Client: What surface does this binder cover? The target is a DUF59 domain-containing protein from Archaea: MSTRSYAKLQRQVAEVFANWQDPHGRGSLNENGDLKGIEISESGQIRMAINPAHPHCPCCLIDFRDLRTTLLKNKRINSVEINIIGIPANNRWANAINE

The starting minibinder is: MPKKEKHIKKAEKYYKQLLALLKNKKINSEEFKKILKAFHKLMIKFSDDNDFAKNFAAWLKTASKNSKINRSKIKVVLNFYYENALDAIKKQ

The two are predicted to dock like this:
Amino acid sequence: MSTRSYAKLQRQVAEVFANWQDPHGRGSLNENGDLKGIEISESGQIRMAINPAHPHCPCCLIDFRDLRTTLLKNKRINSVEINIIGIPANNRWANAINE
Amino acid sequence: MPKKEKHIKKAEKYYKQLLALLKNKKINSEEFKKILKAFHKLMIKFSDDNDFAKNFAAWLKTASKNSKINRSKIKVVLNFYYENALDAIKKQ
């Protein structure tokens, strides 16, 4: 995509994260420390690393799926991959989130 | 091997029964609770993570009674619960 379109995409993603409230009231995704890394490509691919604070919470599983779905509403985003780190069964979490 | 396969088939049966209840116009929450209770007994027999088993089963039970919760979300949590049950049985 163009340089202006890419800059706009980066700002739109940052706005999503700034407004994405934790289901346990720990602040936004930018504040709570769960987001450990993000890569946004110029081709519209997003790769994220999340370390969940609550590894036994169904609400958090749903919340991460909702985050992925919300990001995919942006026409400039072609794929979102959320990798789960730092908890037991992180691959099952990632599979449930990224289906 | 045959005992492990019987438990896997039982978990699959419970999963499919619960999915079928989610397809109905109105969720029969008493039948959902009954099948979920049986599935939970199977889960705790094999699972080494009591907090996971309790928290996810309790959520599913409550969600089946709440008409405001999107059924696709219930399916996500149910599938996750099922996949964990399969992994727990297979580790034996």

Consultant: Its third and fourth helices cover the target's H56 loop, the helix from P58 to D66, and a helical patch around R92 and W93. All structures and binding changes here are a model's predictions, not observations.

Client: Swaps are always in the binder, and the residues they touch are the target's. Does affinity improve with D to E at position 51, W to Y at 59 and N to K at 79? D51 rests on H56, W59 on P58 and I62, and N79 has no steady partner.

Consultant: Yes, predicted affinity improves, making this the working design. E51 keeps H56, Y59 lies on P58 and C59, and K79 stays free. The smaller ring may fit better, but no swap is isolated.

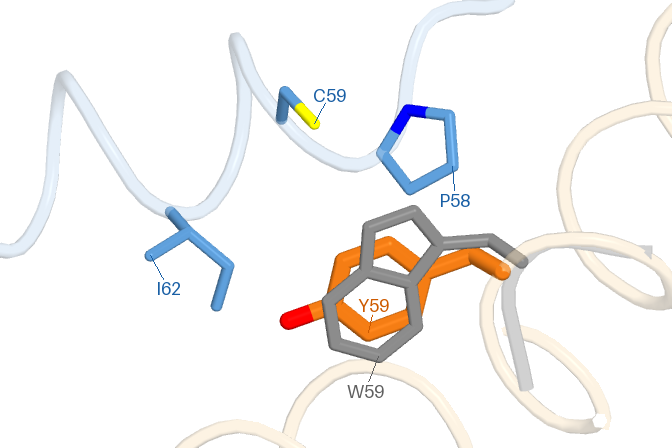
W to Y at position 59 beside target P58, C59 and I62, with the old side chain gray, the new orange and the target's residues blue. Dashes in these pictures mark polar contacts in a single prediction; the text goes by what most predictions agree on, which may be fewer bonds.

Client: What is the expected effect of V to N at position 76 and N to K at 84? V76 sits against I62 and R65, N84 against R92.

Consultant: Binding is expected to diminish sharply, with a different pose. N76 only grazes D66, and K84 loses R92. A polar amide probably suits the greasy I62 poorly, and lysine may repel arginine.

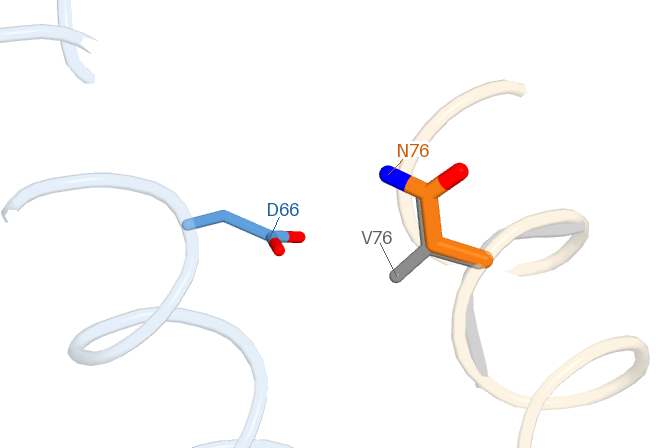
V to N at position 76 near target D66, with the old binder overlaid on the new pose.

Client: With D to T at position 49 and V to E at 76, is the complex more or less stable? Loop residue D49 hydrogen-bonds to H56, and V76 meets I62 and R65.

Consultant: Far less stable in the prediction, with no reliable pose. Burying a charge beside I62 is plausibly costly, as is removing D49's carboxylate.

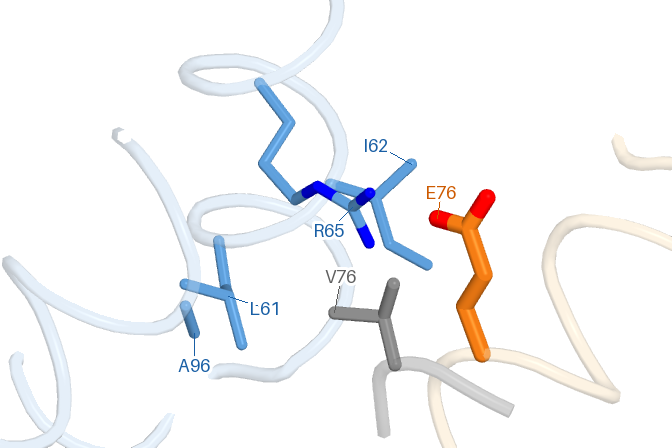
V to E at position 76, with target L61, I62, R65 and A96.

Client: Does the binder stick better with E to L at position 51, F to I at 56, F to A at 80 and D to E at 87? E51 touches H56; F56 covers H56, C57 and P58; F80 covers L61, R92 and W93; D87 forms a salt bridge with R92.

Consultant: No, predicted binding is much worse, and no trustworthy pose emerges. Removing both central rings together probably hollows out the interface.

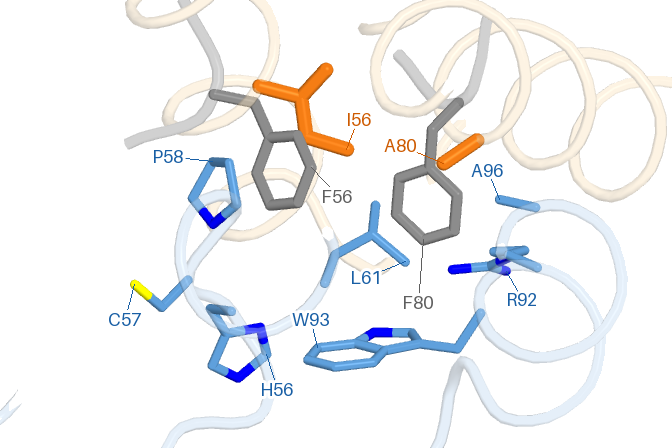
F to A at position 80 and F to I at 56, with target H56, P58, L61 and W93.

Client: Would E to N at position 51, F to T at 56 and N to W at 84 disrupt binding? The old residues touch H56, the H56 to P58 stretch and R92, respectively.

Consultant: Yes, predicted binding is badly disrupted. N51 leaves H56, T56 scarcely reaches P58, and W84 lies on R92. Binder F52 picks up C57, P58 and W93, yet apparently cannot replace the lost ring.

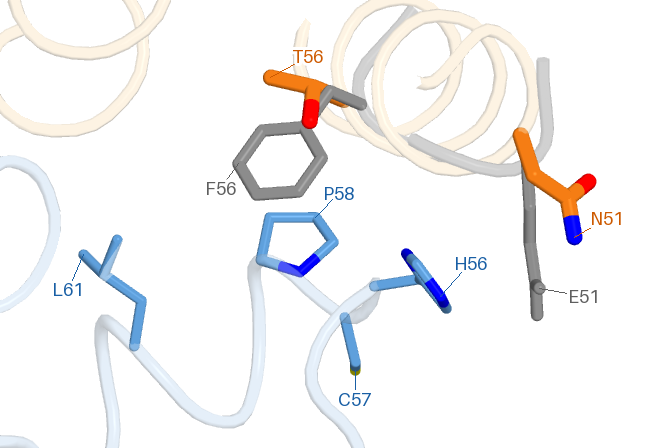
F to T at position 56 and E to N at 51, with target H56, C57 and P58.

Client: Is the hold reduced by E to Y at position 51, F to W at 56, F to L at 80 and D to E at 87? E51 and F56 share H56, F56 also covers C57 and P58, F80 spans L61, R92 and W93, and D87 pairs with R92.

Consultant: Yes, the modelled hold is greatly reduced. Y51 and E87 keep their partners, W56 lies on P58 and L61, and L80 retains only R92. Lost coverage of W93 may contribute.

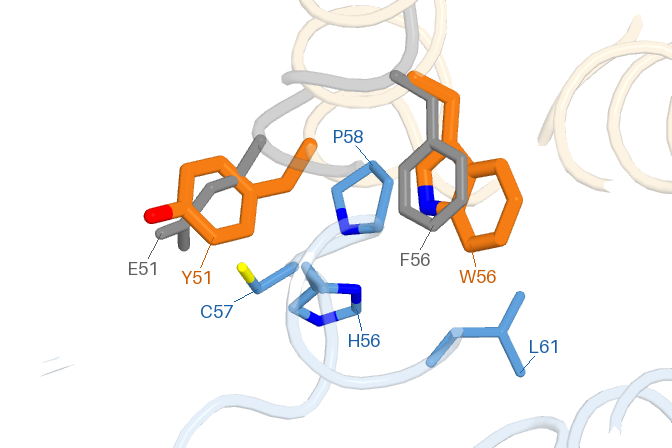
F to W at position 56 and E to Y at 51, with target H56, P58 and L61.

Client: Does affinity improve with F to V at position 80 and E to N at 83? F80 contacts L61, R92 and W93, while E83 brushes R92.

Consultant: No, predicted affinity drops steeply. V80 keeps only L61, N83 has no steady partner, and binder D49 and F56 lose H56. This combination seems to seat the helices poorly.

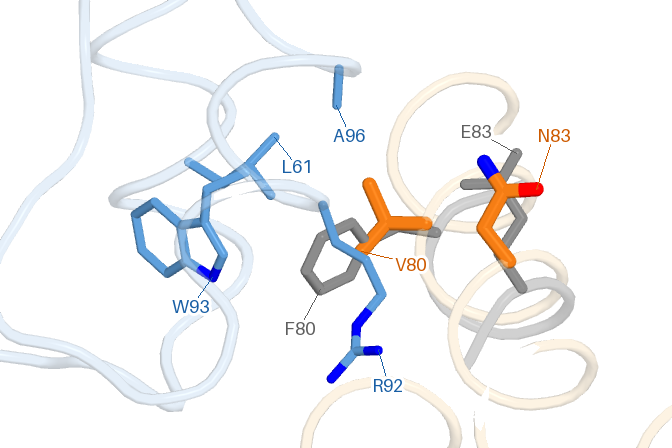
F to V at position 80 and E to N at 83, with target L61, R92 and W93.

Client: What should I expect from D to H at position 49, K to R at 73, V to A at 76 and E to Q at 83? D49 bonds to H56, K73 meets I62 and D66, V76 meets I62 and R65, and E83 skims R92.

Consultant: Expect much weaker binding. R73 preserves lysine's contacts and Q83 rests on R92, but H49 loses H56 and A76 loses I62. Either loss could matter.

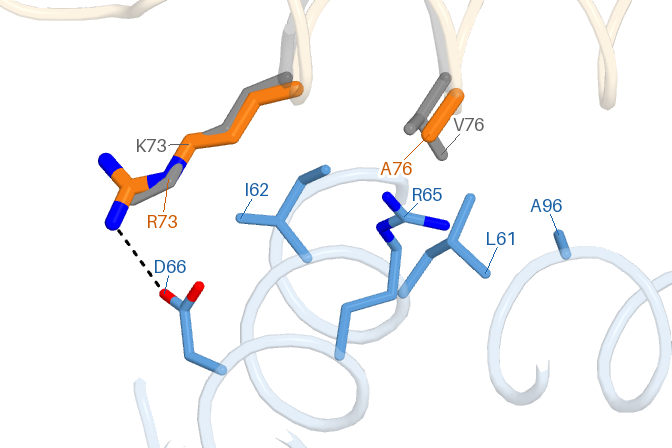
V to A at position 76 and K to R at 73, with target I62, R65 and D66.

Client: Is the complex more or less stable with E to L at position 51, F to W at 56 and K to Y at 73? E51 touches H56, F56 covers H56 to P58, and K73 lies on I62 while pairing with D66.

Consultant: About equally stable in the model, so the working design stays. L51 keeps H56, W56 covers C57, P58 and L61, and Y73 keeps I62 and hydrogen-bonds to D66. Tryptophan therefore seems tolerable, and unlikely to explain the earlier loss alone.

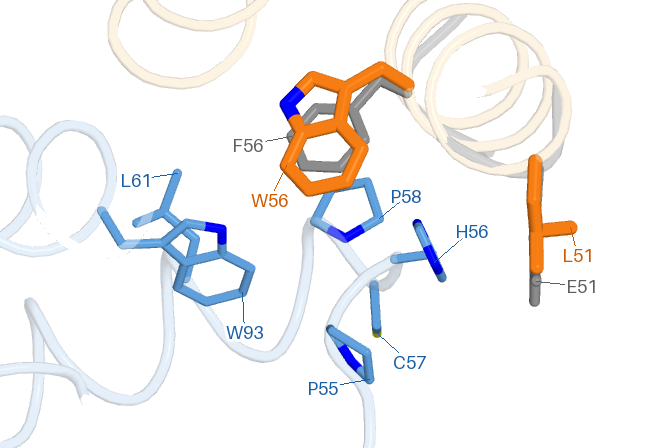
F to W at position 56 and E to L at 51, with target H56, C57, P58 and L61.

Client: Does it stick better with F to M at position 52, N to Y at 55, V to D at 77 and E to Y at 83? F52 grazes H56, N55 bonds to its backbone, V77 sits on P58 and I62, and E83 brushes R92.

Consultant: No, predicted binding is far worse, without a dependable pose. Aspartate against nonpolar P58 and I62 is the likeliest cause.

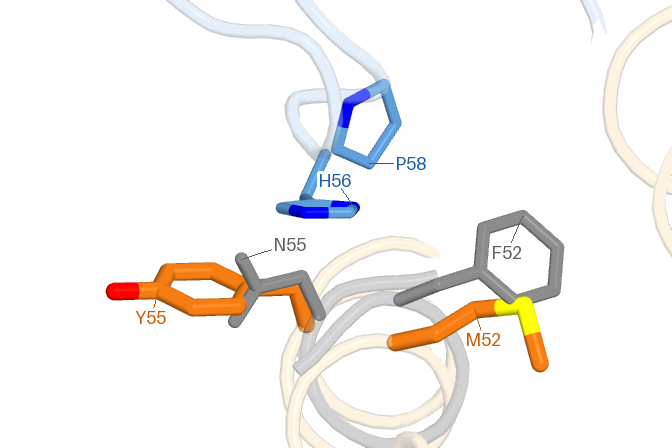
N to Y at position 55 and F to M at 52 near target H56 and P58, with the mutant overlaid on the earlier pose.

Client: Would K to R at position 75, F to V at 80, E to G at 83 and N to T at 84 disrupt binding? K75 is free, F80 covers L61, R92 and W93, E83 skims R92, and N84 rests on it.

Consultant: No, predicted binding is enhanced, and this becomes the working design. V80 keeps all of phenylalanine's partners, G83's backbone hydrogen-bonds to R92, T84 grazes A89 and R92, and R75 is free. Valine fared badly alongside N83, so smaller neighbors may let this helix settle closer.

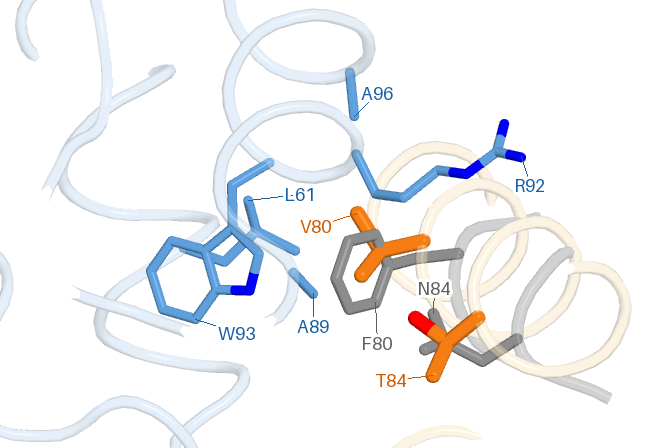
F to V at position 80 and N to T at 84, with target L61, A89, R92 and W93.

Client: Do N to S at position 55 and D to H at 87 reduce the hold? N55 bonds to H56's backbone, and D87 pairs with R92.

Consultant: No, the predicted hold is essentially unaffected, and neither swap is kept. S55 skims H56 and P58, and H87 rests on R92. Binder T84 now hydrogen-bonds to R92, perhaps offsetting the lost salt bridge and G83 bond.

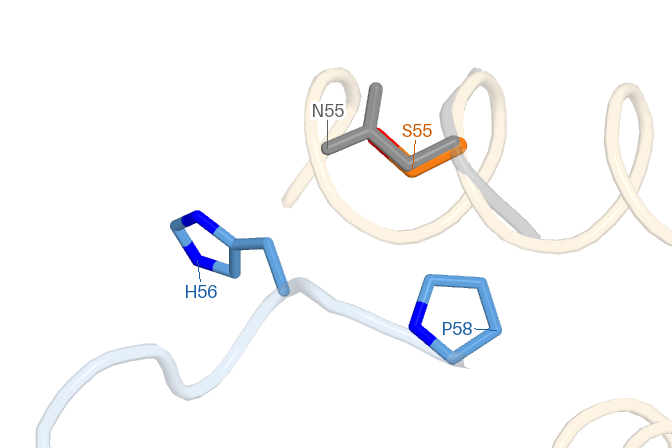
N to S at position 55, with target H56 and P58.

Client: Does affinity improve with D to S at position 49, K to R at 73 and V to T at 77? D49 bonds to H56, K73 touches I62, and V77 touches P58 and I62.

Consultant: No, predicted affinity falls greatly. R73 adds a salt bridge to D66, but S49 loses H56 and T77 only brushes P58, L61 and I62. Even a hydroxyl may be unwelcome on that nonpolar patch.

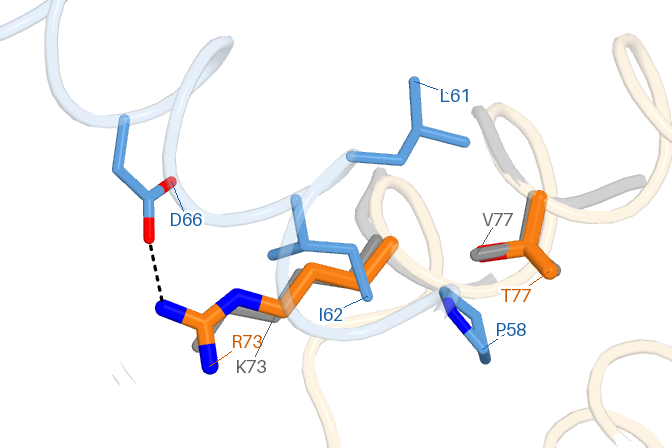
V to T at position 77 and K to R at 73, with target P58, L61, I62 and D66.

Client: What is the expected effect of N to E at position 55 and S to E at 72? N55 bonds to H56's backbone, and S72 has no steady contact.

Consultant: They are expected to enhance binding, and both join the working design. E55 lies against H56, and E72 pairs with R65 despite the nearby negative E99. Binder R75 and K79 now engage E99, so complementary charges probably help.

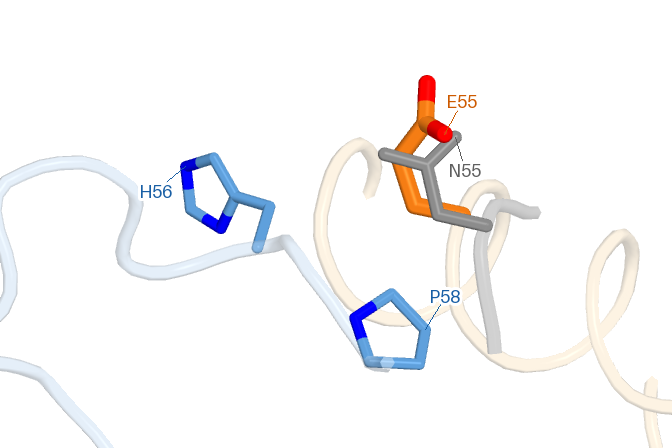
N to E at position 55, with target H56 and P58.

Client: Is the complex more or less stable with F to Y at position 52, E to K at 55, R to P at 75 and V to L at 76? F52 and E55 touch H56, R75 pairs with E99 near R65, and V76 meets L61 and R65.

Consultant: Less stable, by prediction. Y52 and K55 keep H56, and L76 adds I62 and A96. However, P75 loses the salt bridge, and proline probably strains the helix.

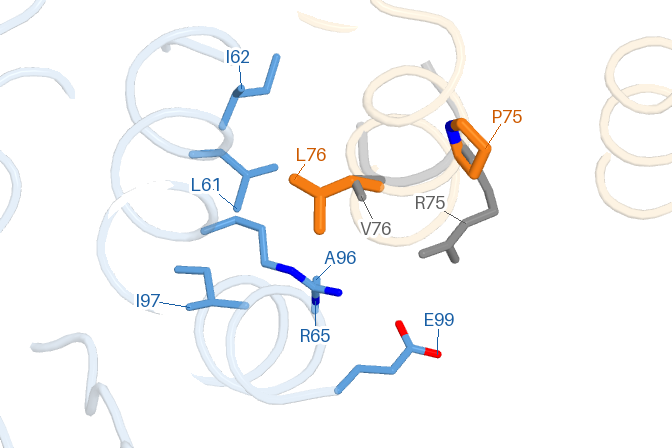
V to L at position 76 and R to P at 75, with target L61, I62, R65, A96 and E99.

Client: Does it stick better with E to K at position 72 and R to E at 75? These currently pair with R65 and E99, respectively.

Consultant: No, predicted binding is much worse. K72 reaches E99 but sits near the positive R65, while E75 finds no partner. The orientation of the charges seems to matter.

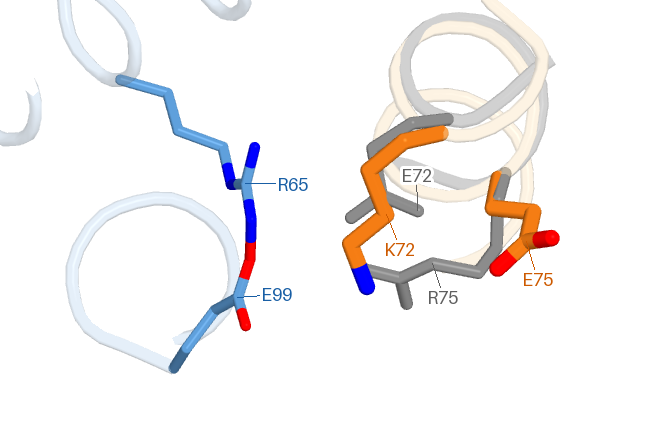
E to K at position 72 and R to E at 75, with target R65 and E99.

Client: Would Y to I at position 59, E to Y at 72 and G to L at 83 disrupt binding? Y59 covers P58, C59 and I62, E72 pairs with R65, and G83's backbone bonds to R92.

Consultant: Yes, severely in the model. I59 keeps only P58, Y72 trades the salt bridge for a hydrogen bond and packing, and L83 lies on R92 and N95 without the backbone bond. Each could contribute.

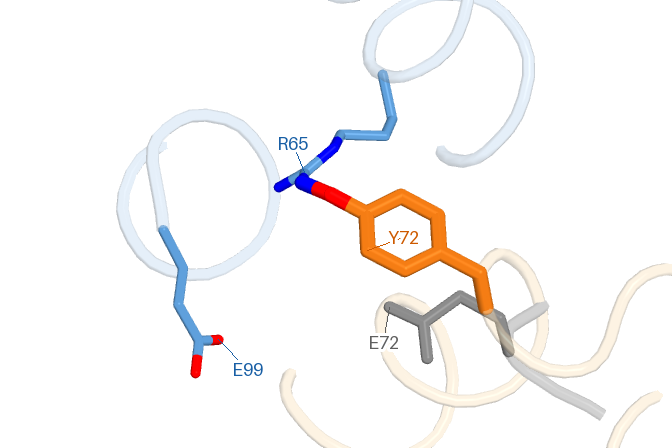
E to Y at position 72, with target R65 and E99.

Client: Is the hold reduced by F to E at position 52, E to P at 72, V to G at 76 and V to L at 80? F52 touches H56, E72 pairs with R65, V76 meets L61 and R65, and V80 meets L61, R92 and W93.

Consultant: Yes, the predicted hold is far weaker, and the pose shifts. E52 pairs with R92, P72 loses contact, G76 grazes I62, and L80 moves onto L61, I62 and A96. Binder F56 loses H56, P58 and L61. Proline and glycine may unsettle the fourth helix.

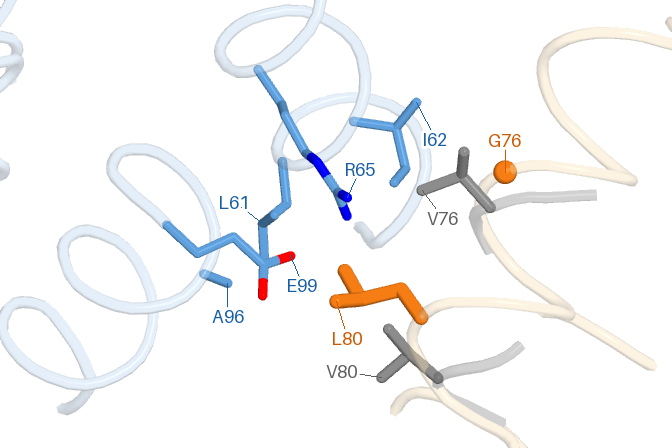
V to L at position 80 and V to G at 76 near target L61, I62, R65 and A96, with the old binder overlaid on the new pose.

Client: Which design comes out best?

Consultant: The working design carrying E51, E55, Y59, E72, R75, K79, V80, G83 and T84, predicted to bind far better than the start: MPKKEKHIKKAEKYYKQLLALLKNKKINSEEFKKILKAFHKLMIKFSDDNEFAKEFAAYLKTASKNSKINREKIRVVLKVYYGTALDAIKKQ

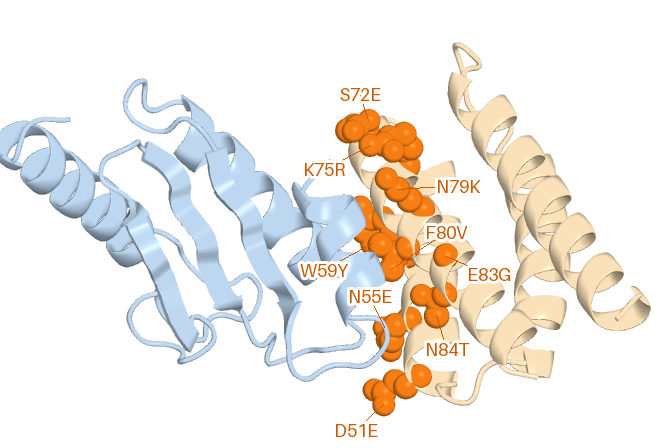
The final complex, target pale blue and binder pale orange, with side chains that differ from the start as orange spheres.

Client: What does this target want from a binder?

Consultant: The predictions favor a nonpolar center: aromatic rings at binder positions 56 and 59 over the target's P58, with valines at 76, 77 and 80 against L61, I62 and W93. V80 does well alongside G83 and T84, where glycine offers its backbone to R92. At the rim, they favor E72 facing R65, positive residues at 75 and 79 facing E99, and keeping D49 near H56. Positions 51, 55, 73 and 87 appear more forgiving.

They disfavor polar or very small residues at 76, polar ones at 77, losing the ring at 56 or 59, proline in the fourth helix, and reversing the charges at 72 and 75. Since swaps always come in groups, each single-position preference remains an inference.